# Fitting a nanobody to a GatB/YqeY domain

The surface this nanobody covers is mostly helical. It includes a methionine-rich patch, a loop with exposed backbone, and a neighbouring helix lined with charged side chains. It belongs to the target, a GatB/YqeY domain-containing protein from Eubacteriales.

Target sequence: MKSKDKFRASNINMARAAVLQAEKVDNRTLDDEEVVEILSREVKRRKEAIAEFEKGNRQDLVEQTKSEIEILLEYLPKQLTEEEIADIVQQVVYETGANSIRDMGKVMSAAMSKLKGCADGTLVSLIVKQHLS

Starting nanobody: QWQLVESGGGLVQAGGSLRLSCTASGFTISDSETGWYRQTAGNEREWVAFIETDGGTYYADSVKGRFTISRDNAKNTVYLQMNSLKPEDTAVYYCAAFEISFNARAHWGQGTPVTVSS

Modelled complex:
């Protein structure tokens, strides 16, 4: 068996373990939305860890953690790219008549309505601020 | 499961004050960006105030200087302090939390009515 196949199997088991741990705490089977929330949290934790590993010059851990994220993303809805999010935000800014950072809440509610779980919320917030600055 | 519950609405005379509360359960409010919105009959929901995860705040021009949004992380609650209330502030007030995790979603409370009498 090739080493990448063993690595994939290990990371798939890690995703399953996170779901099973949550089901054990709640003593029930989680629905699809709850599973997505748990796996999304695991992705967020890994993105934060990458920033720390980069500060520590641990490129080996950066690359391993990126690979873990890729596997977790296979279980999650496809995410919009930064460019796709920016296009949606631009449309929302136009439709709402927003013209400054003071309109942040107006743009955020409209953008979130269009993005519905297909985007990183931190990235959405950042892009909205950039368009209104 | 994410839930938001608003409270603190009611009847108040013009010039008066109210403090609205929005308490989160099922998640940590400081991990989301949160806003207050309001709606009058026959109109679209209007944004009022917004607070970022890092504490930055923003206000609609119609309430700037009169309303203050704040967050108490220990109580998992966001507040809207409404001062110098006017009859045009009469509306149902809604709290919304926007996920900043992988799934960018909006969660809304059920609303708390505010009536400002002249």
């Amino acid at each position: 068996m090739k080493s990448k196949d063993k690595f994939r199997a290990s990371n798939i088991n890690m995703a399953r373990a996170a779901v099973l741990q949550a089901e054990k705490v709640d003593n029930r089977t989680l629905d699809d939305e709850e599973v997505v929330e748990i796996l999304s949290r695991e992705v967020k934790r890994r993105k934060e860890a990458i920033a720390e590993f980069e500060k520590g010059n641990r490129q080996d851990l950066v690359e391993q953690t990126k690979s873990e994220i890729e596997i977790l993303l296979e279980y999650l809805p496809k995410q919009l790219t930064e460019e796709e999010i920016a296009d949606i935000v631009q449309q929302v800014v136009y439709e709402t008549g927003a013209n400054s950072i003071r309109d942040m809440g107006k743009v955020m509610s409209a953008a979130m309505s269009k993005l519905k779980g297909c985007a990183d919320g931190t990235l959405v917030s950042l892009i909205v601020k950039q368009h209104l600055s | 499961q994410w839930q938001l519950v608003e409270s603190g609405g009611g009847l108040v005379q013009a010039g008066g004050s109210l403090r609205l509360s929005c308490t989160a359960s099922g998640f940590t409010i400081s991990d989301s960006e949160t806003g207050w919105y309001r709606q009058t009959a026959g109109n679209e929901r209007e944004w009022v105030a917004f607070i970022e995860t890092d504490g930055g705040t923003y206000y609609a021009d119609s309430v700037k200087g009169r309303f203050t949004i704040s967050r108490d992380n220990a109580k998992n609650t966001v507040y809207l302090q409404m001062n110098s209330l006017k009859p045009e502030d009469t509306a149902v007030y809604y709290c919304a939390a926007f996920e900043i995790s992988f799934n960018a979603r909006a969660h809304w409370g059920q609303g708390t009515p505010v009536t400002v009498s002249s």

Residues are numbered sequentially along each chain, not by an antibody scheme. However plausible they look, all structures and binding effects here are computed, not measured.

At the start, the binder's CDR2 loop and nearby framework cover the region around target Met104, while its CDR3 loop runs along target Gly117 to Thr122. Each new design is made from the best so far, called the working design, and compared with it.

## CDR2 and the methionine patch

Do F50D and E52R raise predicted binding? They don't; they lower it, and the starting nanobody remains the working design. Binder Phe50 rests against target Met104, Gly105 and Met108, and binder Glu52 forms a salt bridge with target Lys129. The variant cannot be placed reliably, but a charge on a greasy patch and an arginine facing a lysine are both plausible costs.

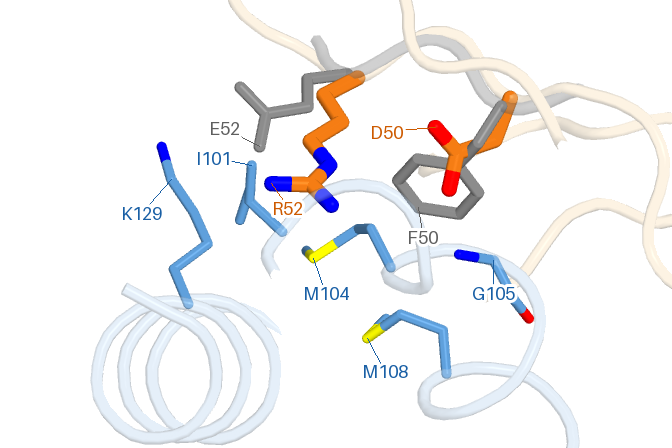
F50D and E52R overlaid on the earlier pose, with old side chains gray, new ones orange, and target residues including Met104, Met108 and Lys129 blue. Only one of the repeated predictions is pictured each time, with dashes for its possible hydrogen bonds; the text follows the consensus of the predictions, so the two can differ.

## The tip of CDR3

If the binder carried F102G and N103L, would its predicted binding get stronger? Yes, much stronger, and this becomes the working design. Binder Phe102 lay against target Val43, Leu73 and their neighbours; glycine gives that up and makes a backbone hydrogen bond with target Gly121. Binder Leu103 replaces asparagine's hydrogen bond to target Ser40 with packing. Glycine may let the loop settle closer to the target backbone, though either mutation could supply the gain.

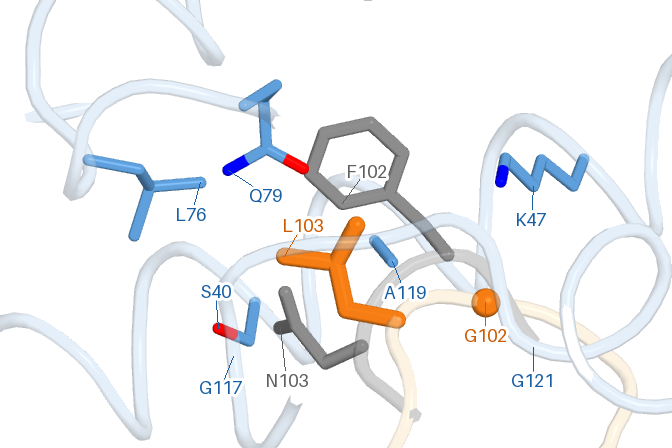
F102G and N103L near target Ser40, Gly117 and Gly121, with the old binder overlaid on the new pose.

Is the binder predicted to bind better with G102Y and L103S? No, far worse, so both are dropped. The variant has no dependable pose. Tyrosine may disturb the backbone pairing with target Gly121, and serine offers less surface than leucine to target Ser40 and Gly117.

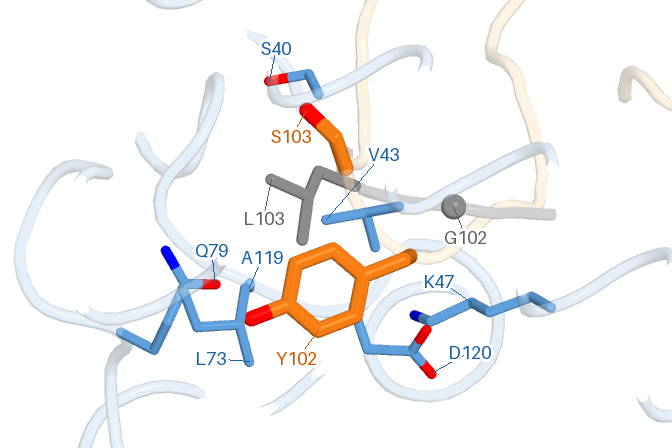
G102Y and L103S overlaid on the earlier pose, near target Ser40, Val43 and Leu73.

Is it true that the variant with E99W and L103Q is predicted to bind more poorly? Yes, and it is set aside. Binder Glu99 loses its salt bridge to target Lys44, and the tryptophan only grazes the target. Binder Gln103 finds a hydrogen bond to target Gln79, apparently too little to compensate.

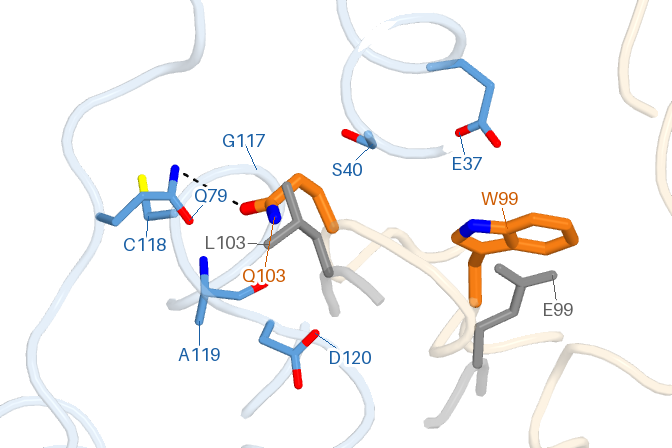
E99W and L103Q with target Glu37, Ser40 and Gln79.

## Both sides of the target loop

Are E52D and G102M likely to hurt the interaction? Yes, predicted binding falls sharply, and neither is kept. The shorter binder Asp52 still reaches target Lys129. Binder Met102 returns to much of the surface that phenylalanine occupied and loses glycine's bond to target Gly121, making it the likelier cause, although binder Ser101 picks up a similar bond.

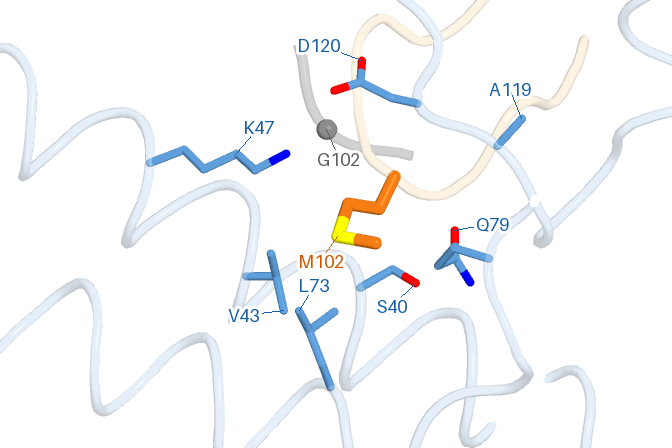
G102M with target Ser40, Val43, Leu73 and Gln79.

Better, worse or a tie: which fits E33D with A104G? Worse, by prediction, so the working design stands. Binder Glu33 bonds to target Ser125 and Lys129, and aspartate, one carbon shorter, keeps neither bond. Binder Gly104 retains the backbone bond to target Ala119 but loses the one to Gly117, along with alanine's packing against Met112.

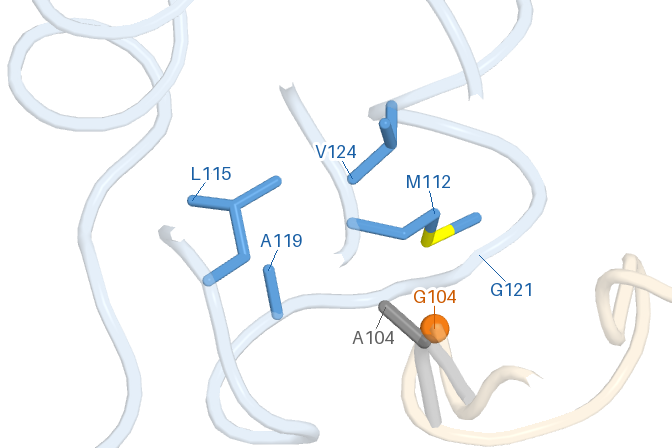
A104G with target Met112, Leu115 and Ala119.

Do E52L and G102Q raise predicted binding? They don't; they lower it greatly and are discarded. Binder Leu52 touches target Met104 and Lys129 but cannot form the salt bridge. Binder Gln102 exchanges the backbone bond to target Gly121 for glancing contact, so both positions give up a polar interaction.

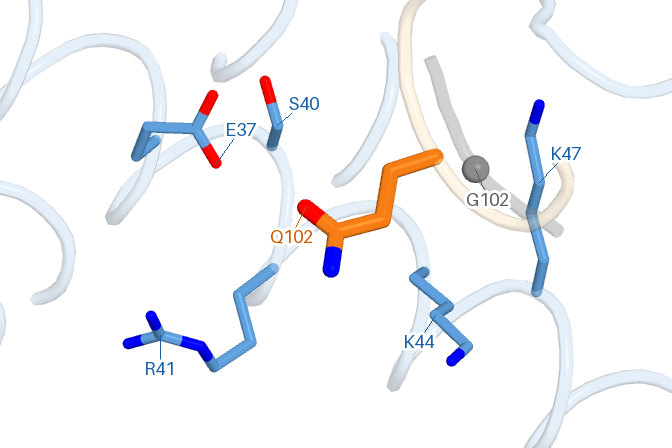
G102Q with target Ser40, Lys44 and Lys47.

If the binder carried E99W and A104Y, would its modelled binding get stronger? No, it would weaken greatly, so neither carries forward. No trustworthy pose emerges. Tryptophan removes the charge that pairs with target Lys44, and tyrosine may be too large where binder Ala104 lies close to target Gly117 and Ala119.

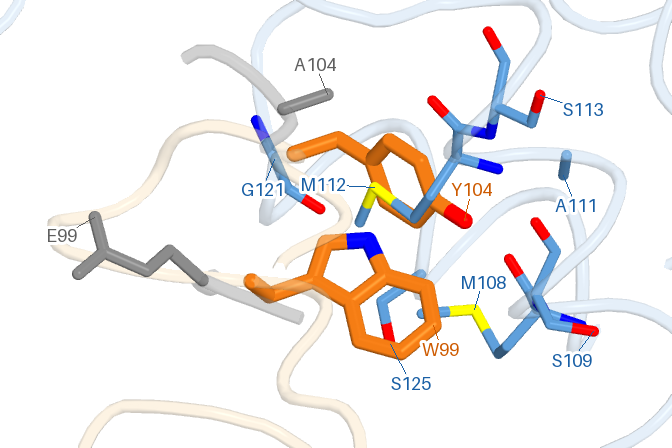
E99W and A104Y overlaid on the earlier pose, near target Met108, Met112 and Gly121.

Is the binder expected to bind better with E52L and A104V? No, far worse, and the working design is unchanged. The variant's placement is uncertain. Leucine cannot keep the salt bridge to target Lys129, and branched valine may crowd the backbone bonds that alanine makes to target Gly117 and Ala119.

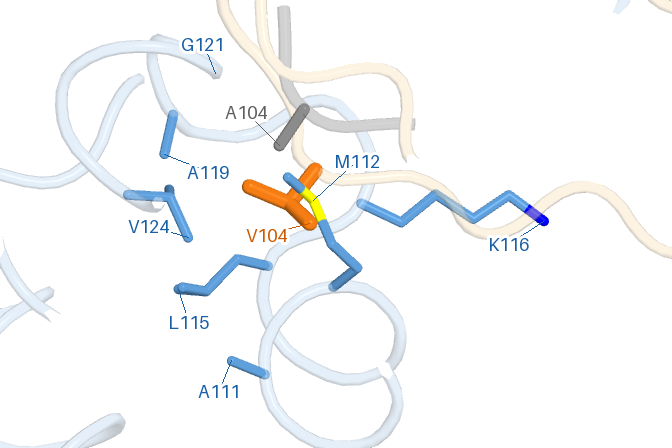
A104V overlaid on the earlier pose, near target Met112, Leu115 and Ala119.

## The flanks of CDR3

Is it true that the variant with I100L and R105S is predicted to bind more poorly? No, predicted binding is stronger, and this becomes the working design. Binder Leu100 keeps its backbone bonding to target Thr122 but loses isoleucine's packing there and on Gly121. Binder Ser105 gives up arginine's salt bridge to target Glu37 and scarcely meets the target. These lost contacts do not explain the gain.

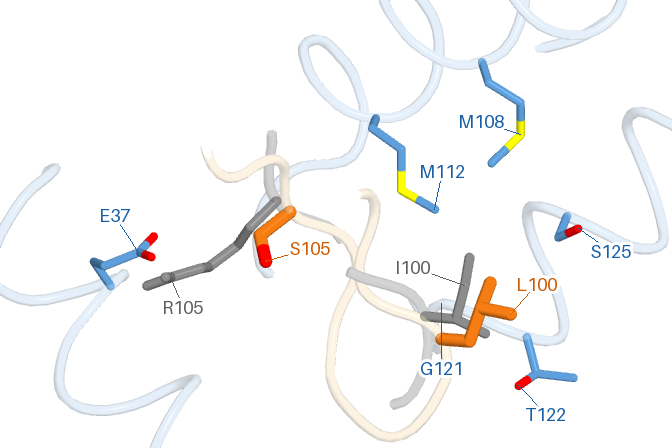
I100L and R105S with target Glu37, Met112, Gly121 and Thr122.

Are L100F and G102D likely to hurt the interaction? Yes, they are predicted to, and both are dropped. Binder Phe100 adds packing against target Met108, Met112 and Val124, while binder Asp102 keeps the bond to target Gly121 and gains a salt bridge to Lys47. Elsewhere, binder Glu33 loses its bond to target Ser125, and binder Leu103 leaves target Gly117. The added contacts may come at the expense of the surrounding fit.

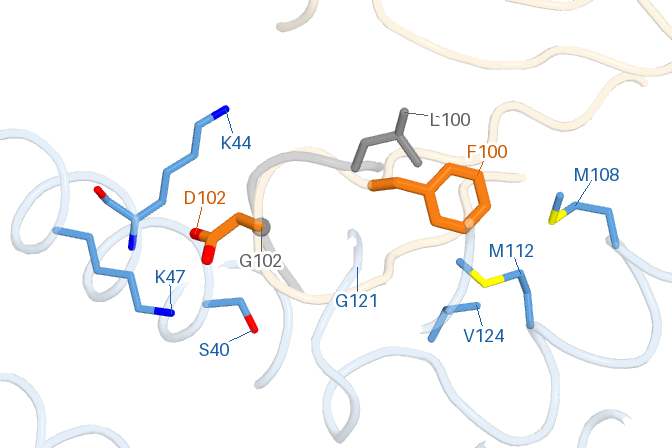
L100F and G102D with target Lys47, Met108, Met112 and Val124.

Better, worse or a tie: which fits I29F with S101G? A predicted tie, so the working design stays. Binder position 29 makes no lasting target contact with either side chain. Binder Ser101's hydrogen bond to target Glu48 gives way to a backbone bond to target Lys44, which also pairs with binder Asp31. The exchanges may roughly cancel.

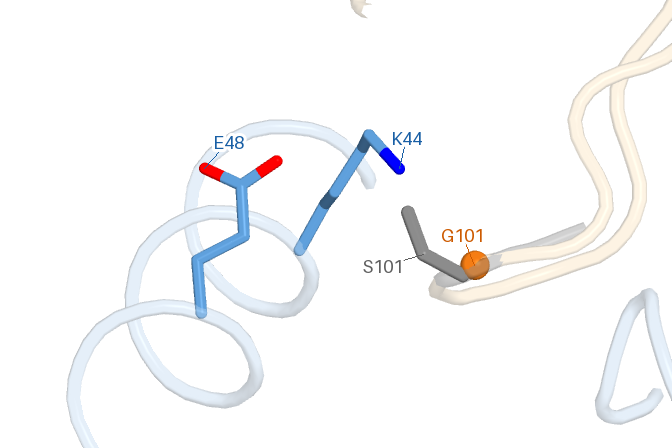
S101G with target Lys44 and Glu48.

## The CDR3 turn and the rim of the site

Do G102M and A104G raise predicted binding? They don't; they lower it steeply and are left behind. Binder Met102 leans on target Val43 and Lys47 instead of bonding to Gly121. Binder Gly104 loses alanine's packing against target Leu115 and its bond to Gly117. Both changes plausibly loosen the pairing between the loops.

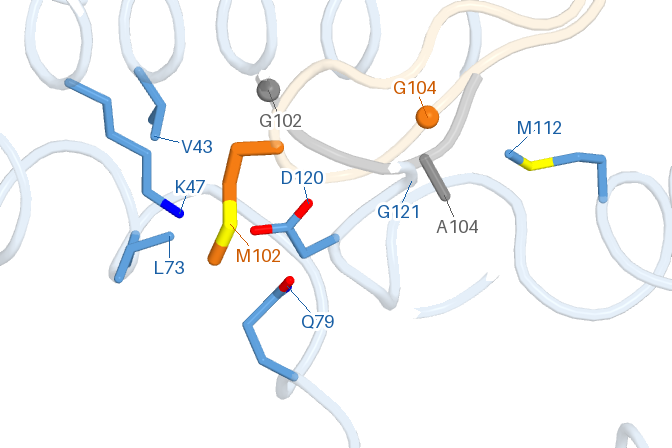
G102M and A104G with target Val43, Lys47, Met112 and Gly121.

If the binder carried Y58D and L103K, would its computed binding get stronger? No, it would become much weaker, and neither is retained. Binder Tyr58 covers target Ile101, Arg102 and Met104, while binder Leu103 sits against target Ser40, Val43 and Gly117. Charged replacements probably suit these packing roles poorly, though there is no reliable pose to confirm it.

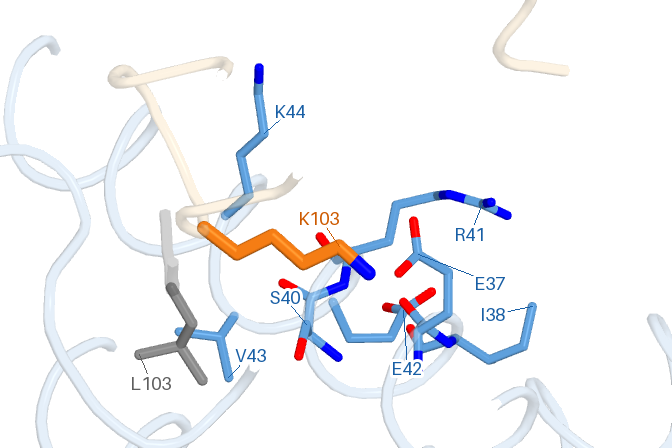
L103K overlaid on the earlier pose, near target Ser40, Arg41, Val43 and Lys44.

Is the binder predicted to bind better with G102R and S105N? No, worse, so the working design holds. Binder Arg102 only brushes the target and loses the backbone bond to target Gly121. Binder Asn105 gains contact with target Lys116, but the salt bridge from binder Glu99 to target Lys44 disappears. The losses appear to outweigh the new packing.

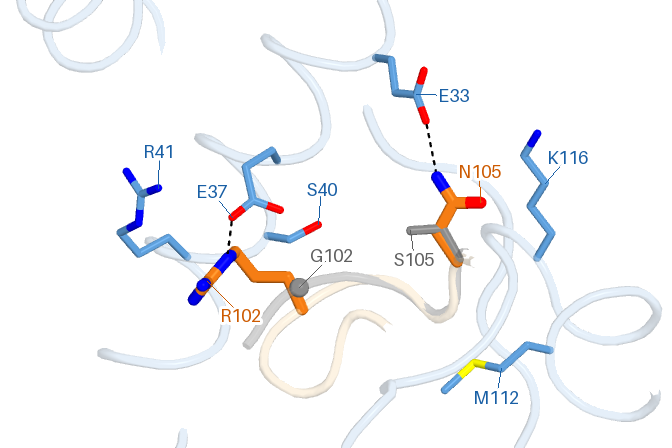
G102R and S105N near target Glu37, Ser40 and Lys116, with the old binder overlaid on the new pose.

## The whole interface

The best design overall carries I100L, F102G, N103L and R105S. It is predicted to bind far better than the starting nanobody, with moderate confidence in the modelled interface.

Final nanobody: QWQLVESGGGLVQAGGSLRLSCTASGFTISDSETGWYRQTAGNEREWVAFIETDGGTYYADSVKGRFTISRDNAKNTVYLQMNSLKPEDTAVYYCAAFELSGLASAHWGQGTPVTVSS

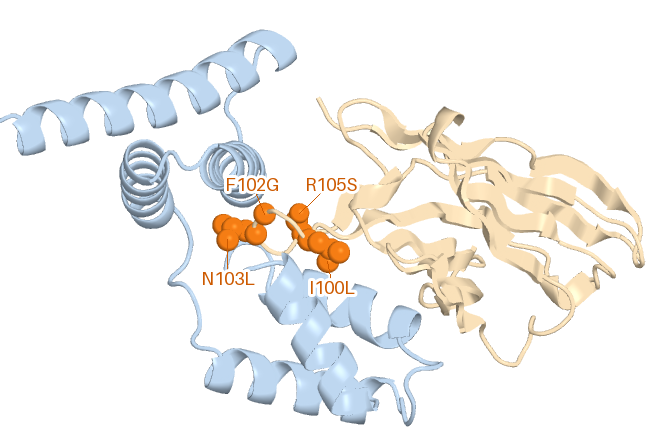
The final complex, with the target pale blue, the binder pale orange and side chains that differ from the start as orange spheres.

Because every mutation comes with a partner, preferences at single positions are inferences. The predictions favor a CDR3 that pairs backbone to backbone with the target loop, through binder Leu100, Gly102 and Ala104. Glycine at 102 is the most consistent theme: every design that replaces it fares worse, even when contacts are added. Small alanine at 104 and nonpolar leucine at 103 complete the turn, and leucine at 100 with serine at 105 is favored as a pair.

Around that loop, the predictions favor keeping the binder's aromatic Phe50 and Tyr58 on the methionine patch, its Glu33 and Glu52 facing target Lys129, and its Glu99 facing target Lys44. Binder Tyr37, Trp47 and Phe98 also line the interface but are untested, while positions 29 and 101 tolerate the changes tried. The predictions argue against putting charges at packing positions, shortening or removing those glutamates, and adding bulk at binder positions 102 and 104.